The target is a PemK family transcriptional regulator from Bacillales.

Target sequence: MNRYQEYIRQCRANASHGEFFFAKFILPNGVPTERPVFVISDDNDKNDVVICVCTKHPPRDDSEFDYAINIRRKEGSLRTNKIYTVEREQLLNPIRYTIDPDDYTEIINKIKNAIRV

Starting binder: MDEEDIKELLKSMKKRFINQYDWYDGKGASKEKIDKYLKKIYDYLIKKAGDLDFADVVELVADFMMELWE

A model of the two together, with the target as the first chain:
């Protein structure tokens, strides 16, 4: 493993809430995909991480869970109800992007509402 | 990063994007466009190889994947 690959491995191992990554996973309909994801768990678990999925589509009119985002000038939405546990090795490259604190608070509130019973 | 590290990185980026393209059956960036972007990244990295840290490389990879994400 070269030094750049080791650097990325450490980024995956240390991924914690508030960070964005490209991640690979299989959607519920069986389709493999790579998408930006928002990390919502901390670094307590060395093997797994909890994420929310981004989409290139704007927020849907009838959804209370879609949140508009603009990651590195690419518009889309964070779907706060699309929550997955993935292995840290499913994270690929980090995406440097800092969410405004007010947006972060709103996103966290939407996530909490998505999992309420 | 030396030239062999750069080539391995670009090979990895190409694999990631071709997998998405093949799945979407031509709805994403064409293989020709991917190769064109990879050459631009290669030329940039070779020129800057001694001056870039790994955080700079991470930003280039993120820009590439976001640019072609459809």
């Amino acid at each position: 493993m070269n030094r750049y690959q080791e650097y990325i491995r450490q980024c995956r191992a240390n991924a914690s809430h508030g960070e964005f990554f490209f991640a690979k996973f299989i959607l519920p309909n069986g389709v493999p995909t790579e998408r930006p994801v928002f990390v919502i768990s901390d670094d307590n678990d060395k093997n797994d991480v909890v994420i929310c999925v981004c989409t290139k589509h704007p927020p849907r009119d009838d959804s209370e869970f879609d949140y508009a985002i603009n990651i590195r000038r690419k518009e889309g939405s964070l779907r706060t109800n699309k929550i997955y546990t993935v292995e840290r090795e499913q994270l690929l490259n980090p995406i440097r992007y800092t969410i405004d604190p007010d947006d972060y608070t709103e996103i966290i509130n939407k996530i909490k509402n998505a999992i309420r019973v | 990063m030396d030239e062999e590290d750069i080539k391995e990185l670009l090979k990895s980026m190409k694999k990631r994007f071709i997998n998405q393209y093949d799945w979407y059956d031509g709805k994403g960036a064409s293989k020709e466009k991917i190769d064109k972007y990879l050459k631009k990244i290669y030329d940039y990295l070779i020129k800057k190889a001694g001056d870039l840290d790994f955080a700079d490389v991470v930003e280039l990879v993120a820009d590439f994947m976001m640019e072609l994400w459809e």

All structures and binding outcomes below are model predictions, so experiments could show something different.

The binder with F54K+V58N+M66N was predicted to underperform the starting design, the initial baseline, by a wide margin. All three positions lie on the binder's third helix, where Phe54 had rested against the target's Arg3, Tyr4 and Tyr7, Val58 against Tyr4, Tyr7 and Pro94, and Met66 against Phe22, Pro36, Ile71 and Lys74. The variant could not be placed reliably. Making three hydrophobic contact residues polar at once may have been too much, though no single mutation could be blamed.

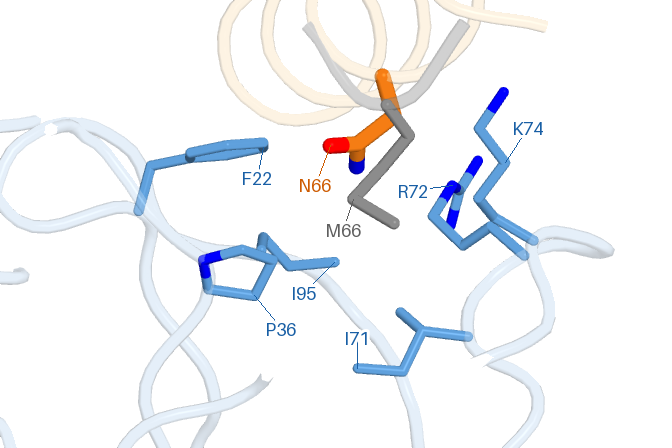
M66N, with the variant laid onto the earlier pose near target Phe22, Pro36, Ile71 and Lys74, showing the old side chain in gray, the new one in orange and target residues in blue. The close-ups each come from a single predicted structure, whose polar contacts are dashed; the text counts only contacts that most of the models share.

Q20L yielded a binder expected to grip the target about as firmly as the baseline did. Gln20, on the first helix, had leaned on the target's Glu34. Leucine kept that contact and added Thr33, while the binder's Val58 lost touch with Tyr4. The amide of Gln20 seemed dispensable, but the mutation was not kept.

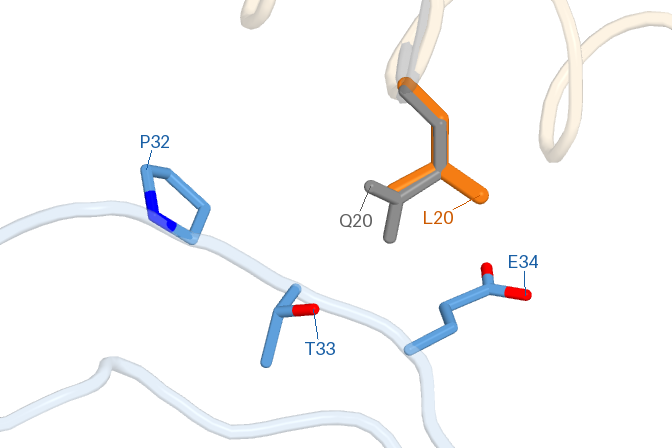
Q20L beside target Pro32, Thr33 and Glu34.

E67D left the design an equally good binder in the model. Glu67, late in the third helix, had made a backbone hydrogen bond to the target's Lys74, whereas the shorter aspartate only grazed that residue. The bond apparently counted for little, and the baseline stayed.

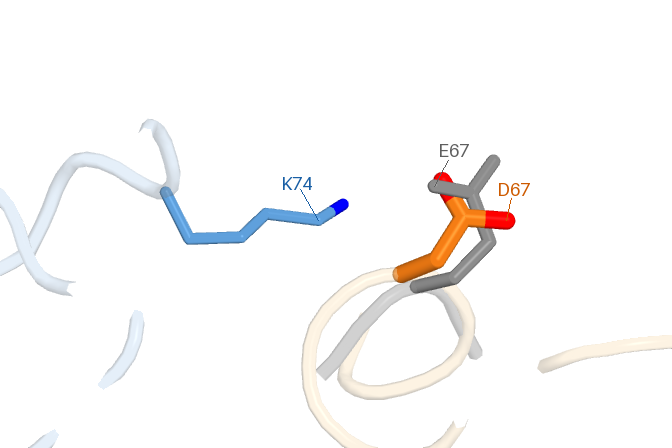
E67D next to target Lys74.

With Q20S+W23I+V58K, the binder fell short of the baseline in predicted binding. Gln20 and Trp23 had covered the target's Glu34 and Pro32, and Val58 had sat among Tyr4, Tyr7 and Pro94. No trustworthy pose emerged. A long, charged lysine might fit poorly among those rings, but the two first-helix mutations could also have contributed.

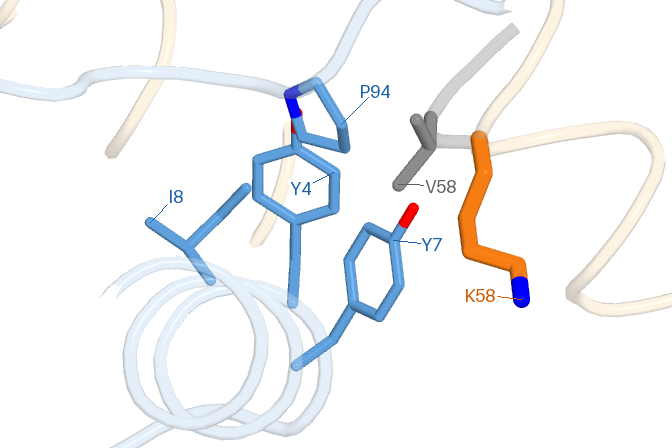
V58K among target Tyr4, Tyr7, Ile8 and Pro94.

From what the model said, R16M likely diminished binding. Arg16, on the first helix, had formed a salt bridge with the target's Glu34, hydrogen-bonded to Asn93 and lain against Leu92. Methionine has similar reach but no charge or hydrogen-bond donor, which may explain the loss, although the variant's pose was too uncertain to check.

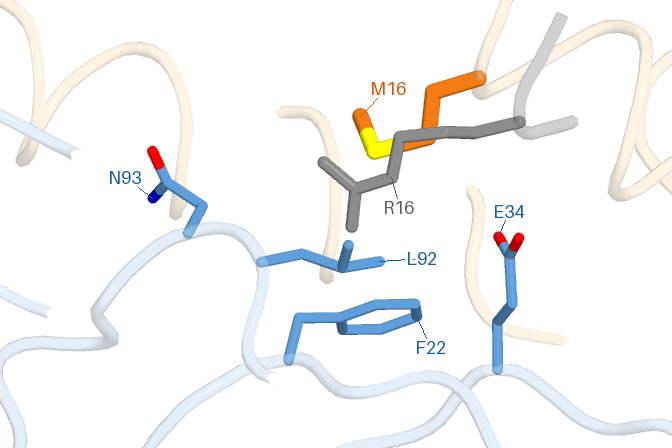
R16M near target Phe22, Glu34, Leu92 and Asn93.

The binder with R16L was also predicted to underperform the baseline, again without a dependable pose. Leucine could in principle sit against the target's Leu92, but it cannot replace the bonds to Glu34 and Asn93. Both results suggested that arginine's polar tip mattered, so Arg16 stayed.

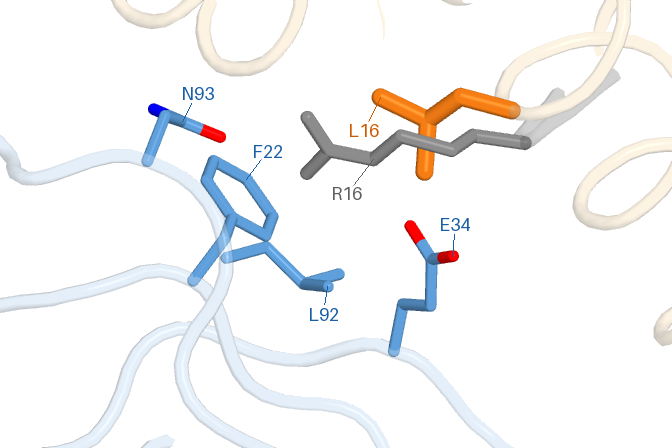
R16L, with the variant laid onto the earlier pose, near target Glu34, Leu92 and Asn93.

V58N yielded a binder predicted to grip more firmly than the baseline. Valine had offered only nonpolar contact with the target's Tyr4, Tyr7 and Pro94. Asparagine stayed against Tyr4 and Pro94 and added hydrogen bonds to Tyr4, Asn93 and the Pro94 backbone. These probably outweighed a few contacts lost further along the helix, since a small amide can do well at an interface when it finds partners. This became the baseline, and it suggested that V58N alone had not sunk the first design.

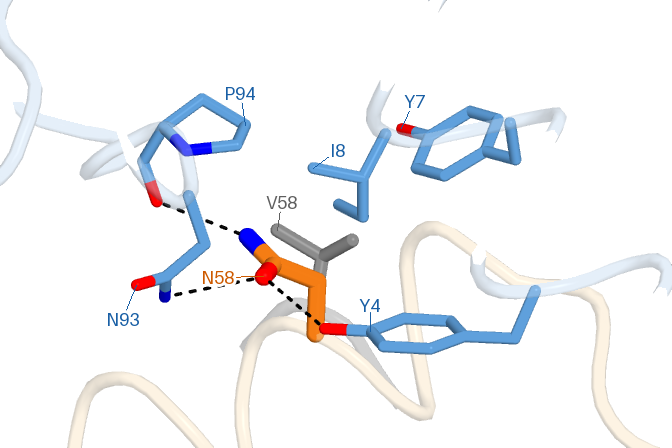
V58N with target Tyr4, Tyr7, Ile8, Asn93 and Pro94.

D5E+M66L+W69I left the design a much weaker binder by prediction, and its pose shifted. On the first helix, Glu5 gained a salt bridge with the target's Arg3. However, Leu66 lay by Arg72 and Arg73, away from methionine's partners Phe22 and Ile71. Ile69 held no lasting contact where tryptophan had spanned Pro36, Cys54, Thr55, Lys56 and Lys74, and the binder's Asn58 lost its bond to Asn93. The end of the third helix seemed to have lost its seat, though the cause was not isolated.

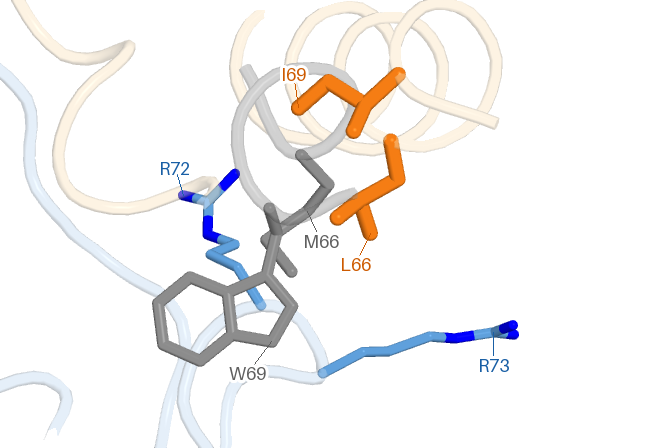
M66L+W69I, with the old binder laid onto the new pose, near target Arg72 and Arg73.

With R16F+Y24R+F54H, the binder underperformed the baseline in the model. Phe16 kept contact with the target's Leu92 but lost the bonds to Glu34 and Asn93. Loop position 24 only brushed Glu34 before and after, and His54 retained Arg3, Tyr4 and Tyr7. Given the earlier single mutations, losing Arg16 was the likeliest cause.

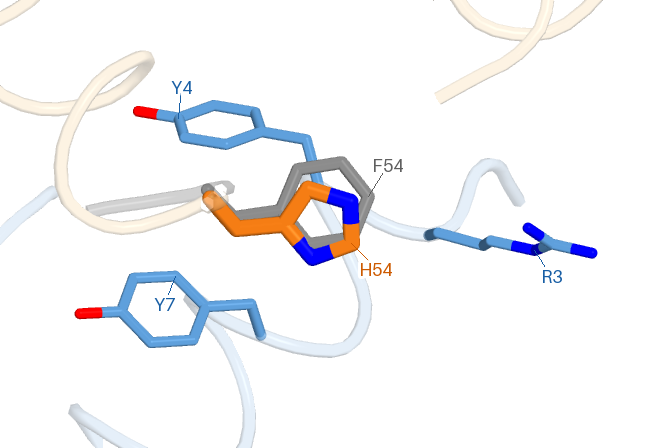
F54H against target Arg3, Tyr4 and Tyr7.

According to the model, D5E+Y24D+A62S likely had little effect on binding. Glu5 traded contact with the target's Asn2 for a salt bridge and a hydrogen bond with Arg3, while Asp24 made no lasting contact. On the third helix, Ser62 stayed beside Arg72 as alanine had, and added hydrogen bonds to Asn93 and the Pro94 backbone. The contacts did not explain why these extra bonds brought no gain, and the baseline was unchanged.

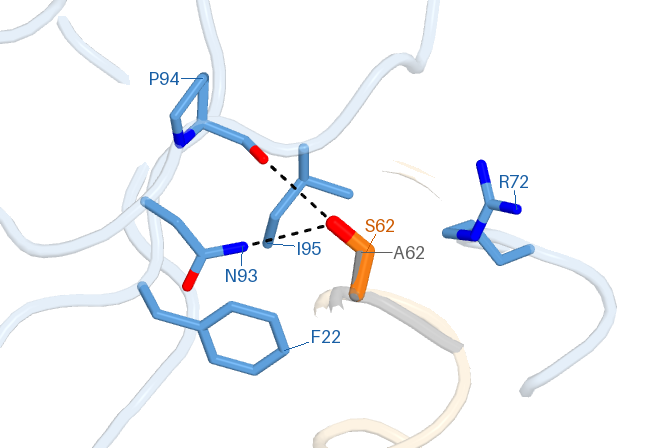
A62S near target Arg72, Asn93, Pro94 and Ile95.

The binder with W23R+D25P+W69V was predicted to roughly match the baseline and was not carried forward. Trp23 had touched the target's Val31, whereas arginine just skimmed Pro32, and loop position 25 stayed off the interface. Val69 kept only Pro36 from tryptophan's broad footprint. That footprint was apparently not essential here, so losing the large ring may not, by itself, explain the earlier W69I design.

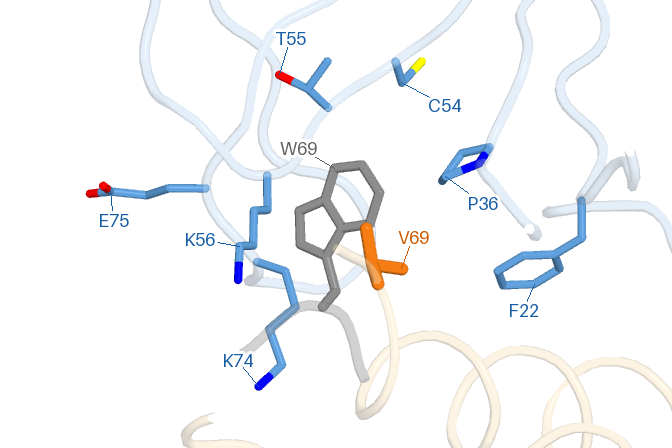
W69V near target Pro36, Cys54, Thr55, Lys56 and Lys74.

W23E+E59D+M66L yielded a binder with a firmer predicted grip than the baseline. Glu23 gave up tryptophan's contact with the target's Val31. On the third helix, Asp59 kept glutamate's salt bridges to Arg72 and Arg96, and Leu66 retained Phe22, Arg72 and Lys74 but not Ile71. Elsewhere, the binder's Asp56 paired with Arg96, Asn58 reached Ile8 and Ala62 met Ile95. The helix may have settled more snugly, but the credit could not be divided. All three mutations entered the baseline.

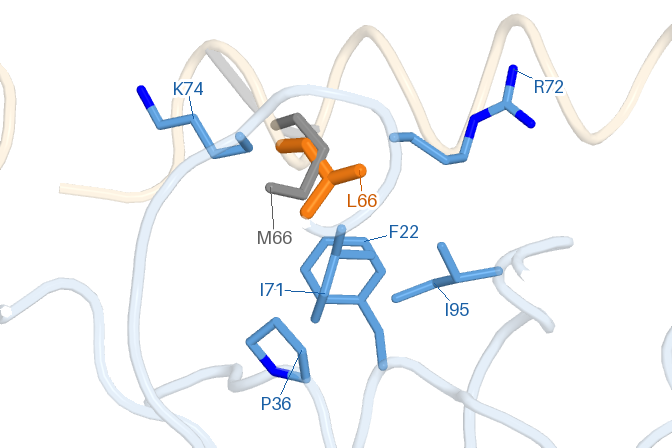
M66L among target Phe22, Ile71, Arg72 and Lys74.

L66K left the design a weaker binder in the prediction. Lysine hydrogen-bonded to the backbone of the target's Arg72 but lost leucine's contact with Phe22, and the binder's Asn58 lost contacts with Tyr4, Ile8 and Asn93. A positive charge beside Arg72 and Lys74 was probably a poor exchange for hydrophobic cover on Phe22, so leucine remained.

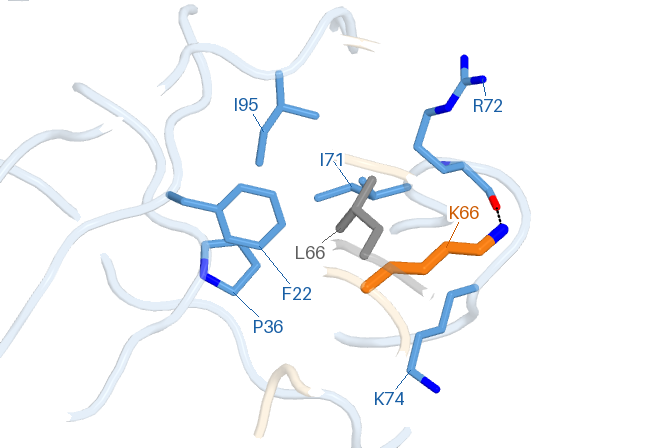
L66K near target Phe22, Arg72 and Lys74.

With F54I, the binder was computed to perform like the baseline. Isoleucine met the same target residues as phenylalanine, Arg3, Tyr4 and Tyr7, with small adjustments elsewhere. An aromatic ring did not seem necessary for covering this patch, though Phe54 was retained.

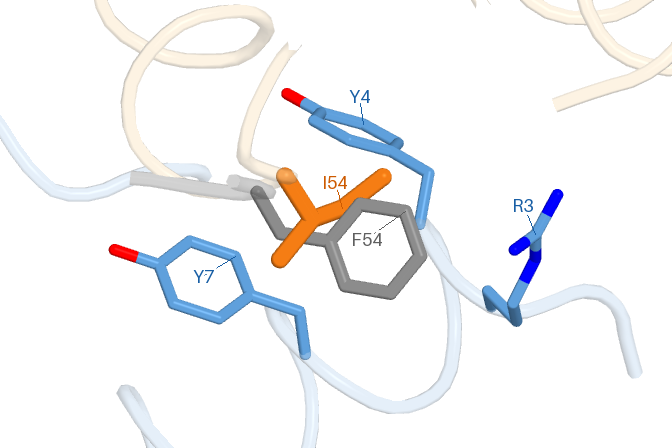
F54I against target Arg3, Tyr4 and Tyr7.

From what the model said, N58Q+A62Q+L66Y likely diminished binding severely. Asn58 had made the hydrogen bonds to the target's Tyr4, Asn93 and Pro94, Ala62 had fitted against Ile95, and Leu66 had covered Phe22. No credible pose was found. All three replacements are larger and lie along one face of the helix, so crowding was a plausible cause.

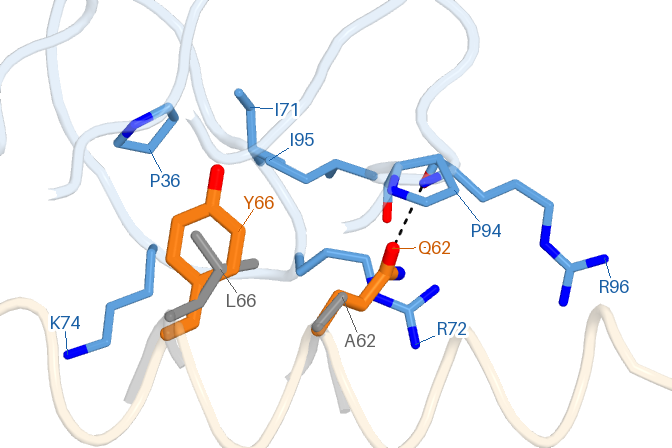
L66Y+A62Q near target Ile71, Arg72, Lys74, Pro94 and Ile95.

The binder with F54M+A62P+L66E was predicted to fall far below the baseline. Met54 preserved phenylalanine's contacts, but Pro62 lost the target's Ile95, and Glu66 gave up Phe22 while gaining a salt bridge to Arg72. Proline tends to disrupt a helix, and a charged residue at position 66 had again left Phe22. Either could have contributed.

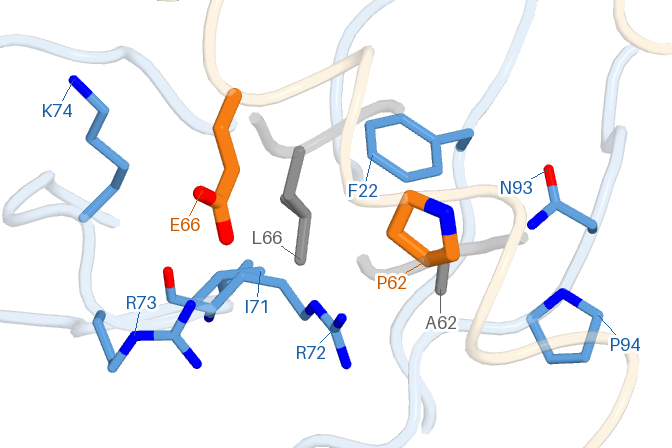
L66E+A62P near target Phe22, Arg72, Lys74 and Asn93.

V57F+D63Q+E70L yielded a binder expected to grip far less firmly than the baseline. Phe57 touched the target's Tyr4, as valine had. Gln63 replaced a salt bridge to Arg72 with hydrogen bonds, and the terminal Leu70 kept a backbone bond to Lys56 but lost the salt bridge to Lys74. Removing two negative charges facing a basic surface was a reasonable suspect, although the added bulk at position 57 could not be excluded.

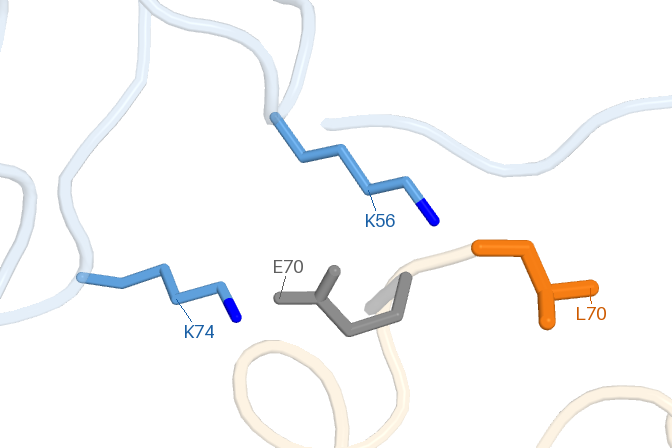
E70L beside target Lys56 and Lys74.

E23R+D53T+A62S left the design a stronger binder than the baseline in the model. Arg23 lay along the target's Val31 and Thr33, where glutamate had made no lasting contact, and loop position 53 remained off the interface. Ser62 kept alanine's contact with Ile95 and added hydrogen bonds to Asn93 and the Pro94 backbone. Arg23 and Ser62 had each appeared in a design that merely tied, so the gain may have depended on the combination or the revised background. All three mutations were kept.

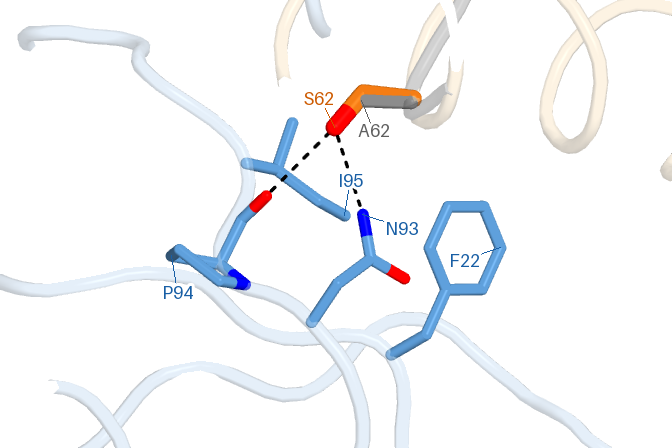
A62S with target Phe22, Asn93, Pro94 and Ile95.

That design was the best overall, with a confidently modelled interface and far better predicted binding than the start. It carried W23R+D53T+V58N+E59D+A62S+M66L.

Final binder: MDEEDIKELLKSMKKRFINQYDRYDGKGASKEKIDKYLKKIYDYLIKKAGDLTFADVNDLVSDFMLELWE

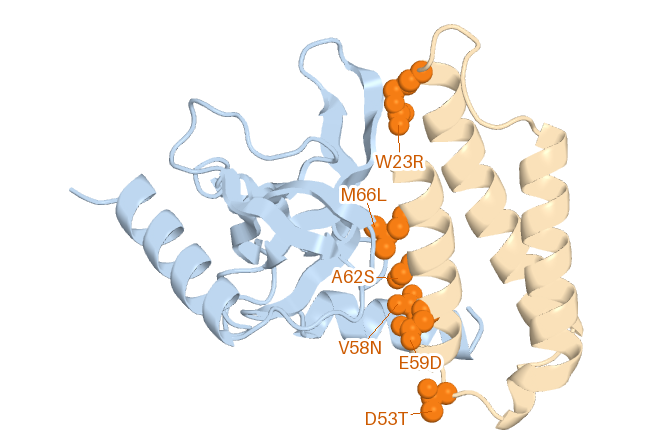
The final complex, with the target in pale blue, the binder in pale orange and side chains that differ from the start as orange spheres.

Against this target, the predictions favor a binder whose third helix carries most of the interface, supported by Arg16 on the first helix bonding to the target's Glu34 and Asn93. They favor asparagine at binder position 58 for hydrogen bonds to Tyr4, Asn93 and the Pro94 backbone, and a small residue, serine or alanine, at 62. Position 54 suits phenylalanine or isoleucine over Tyr4 and Tyr7, and position 66 suits leucine or methionine against Phe22. Acidic residues at 56, 59, 63 and 70 complement the target's Arg72, Lys74 and Arg96, though none was tested alone. Positions 20, 23 and 67 looked more forgiving, and Trp69 was replaceable in one combination.

The predictions argue against hydrophobic replacements for Arg16 and against lysine at 66. With less certainty, since these came in combinations, they also disfavor other polar residues at 66, longer side chains at 58 and 62, proline within the third helix, and removing the acids that face the target's basic patch.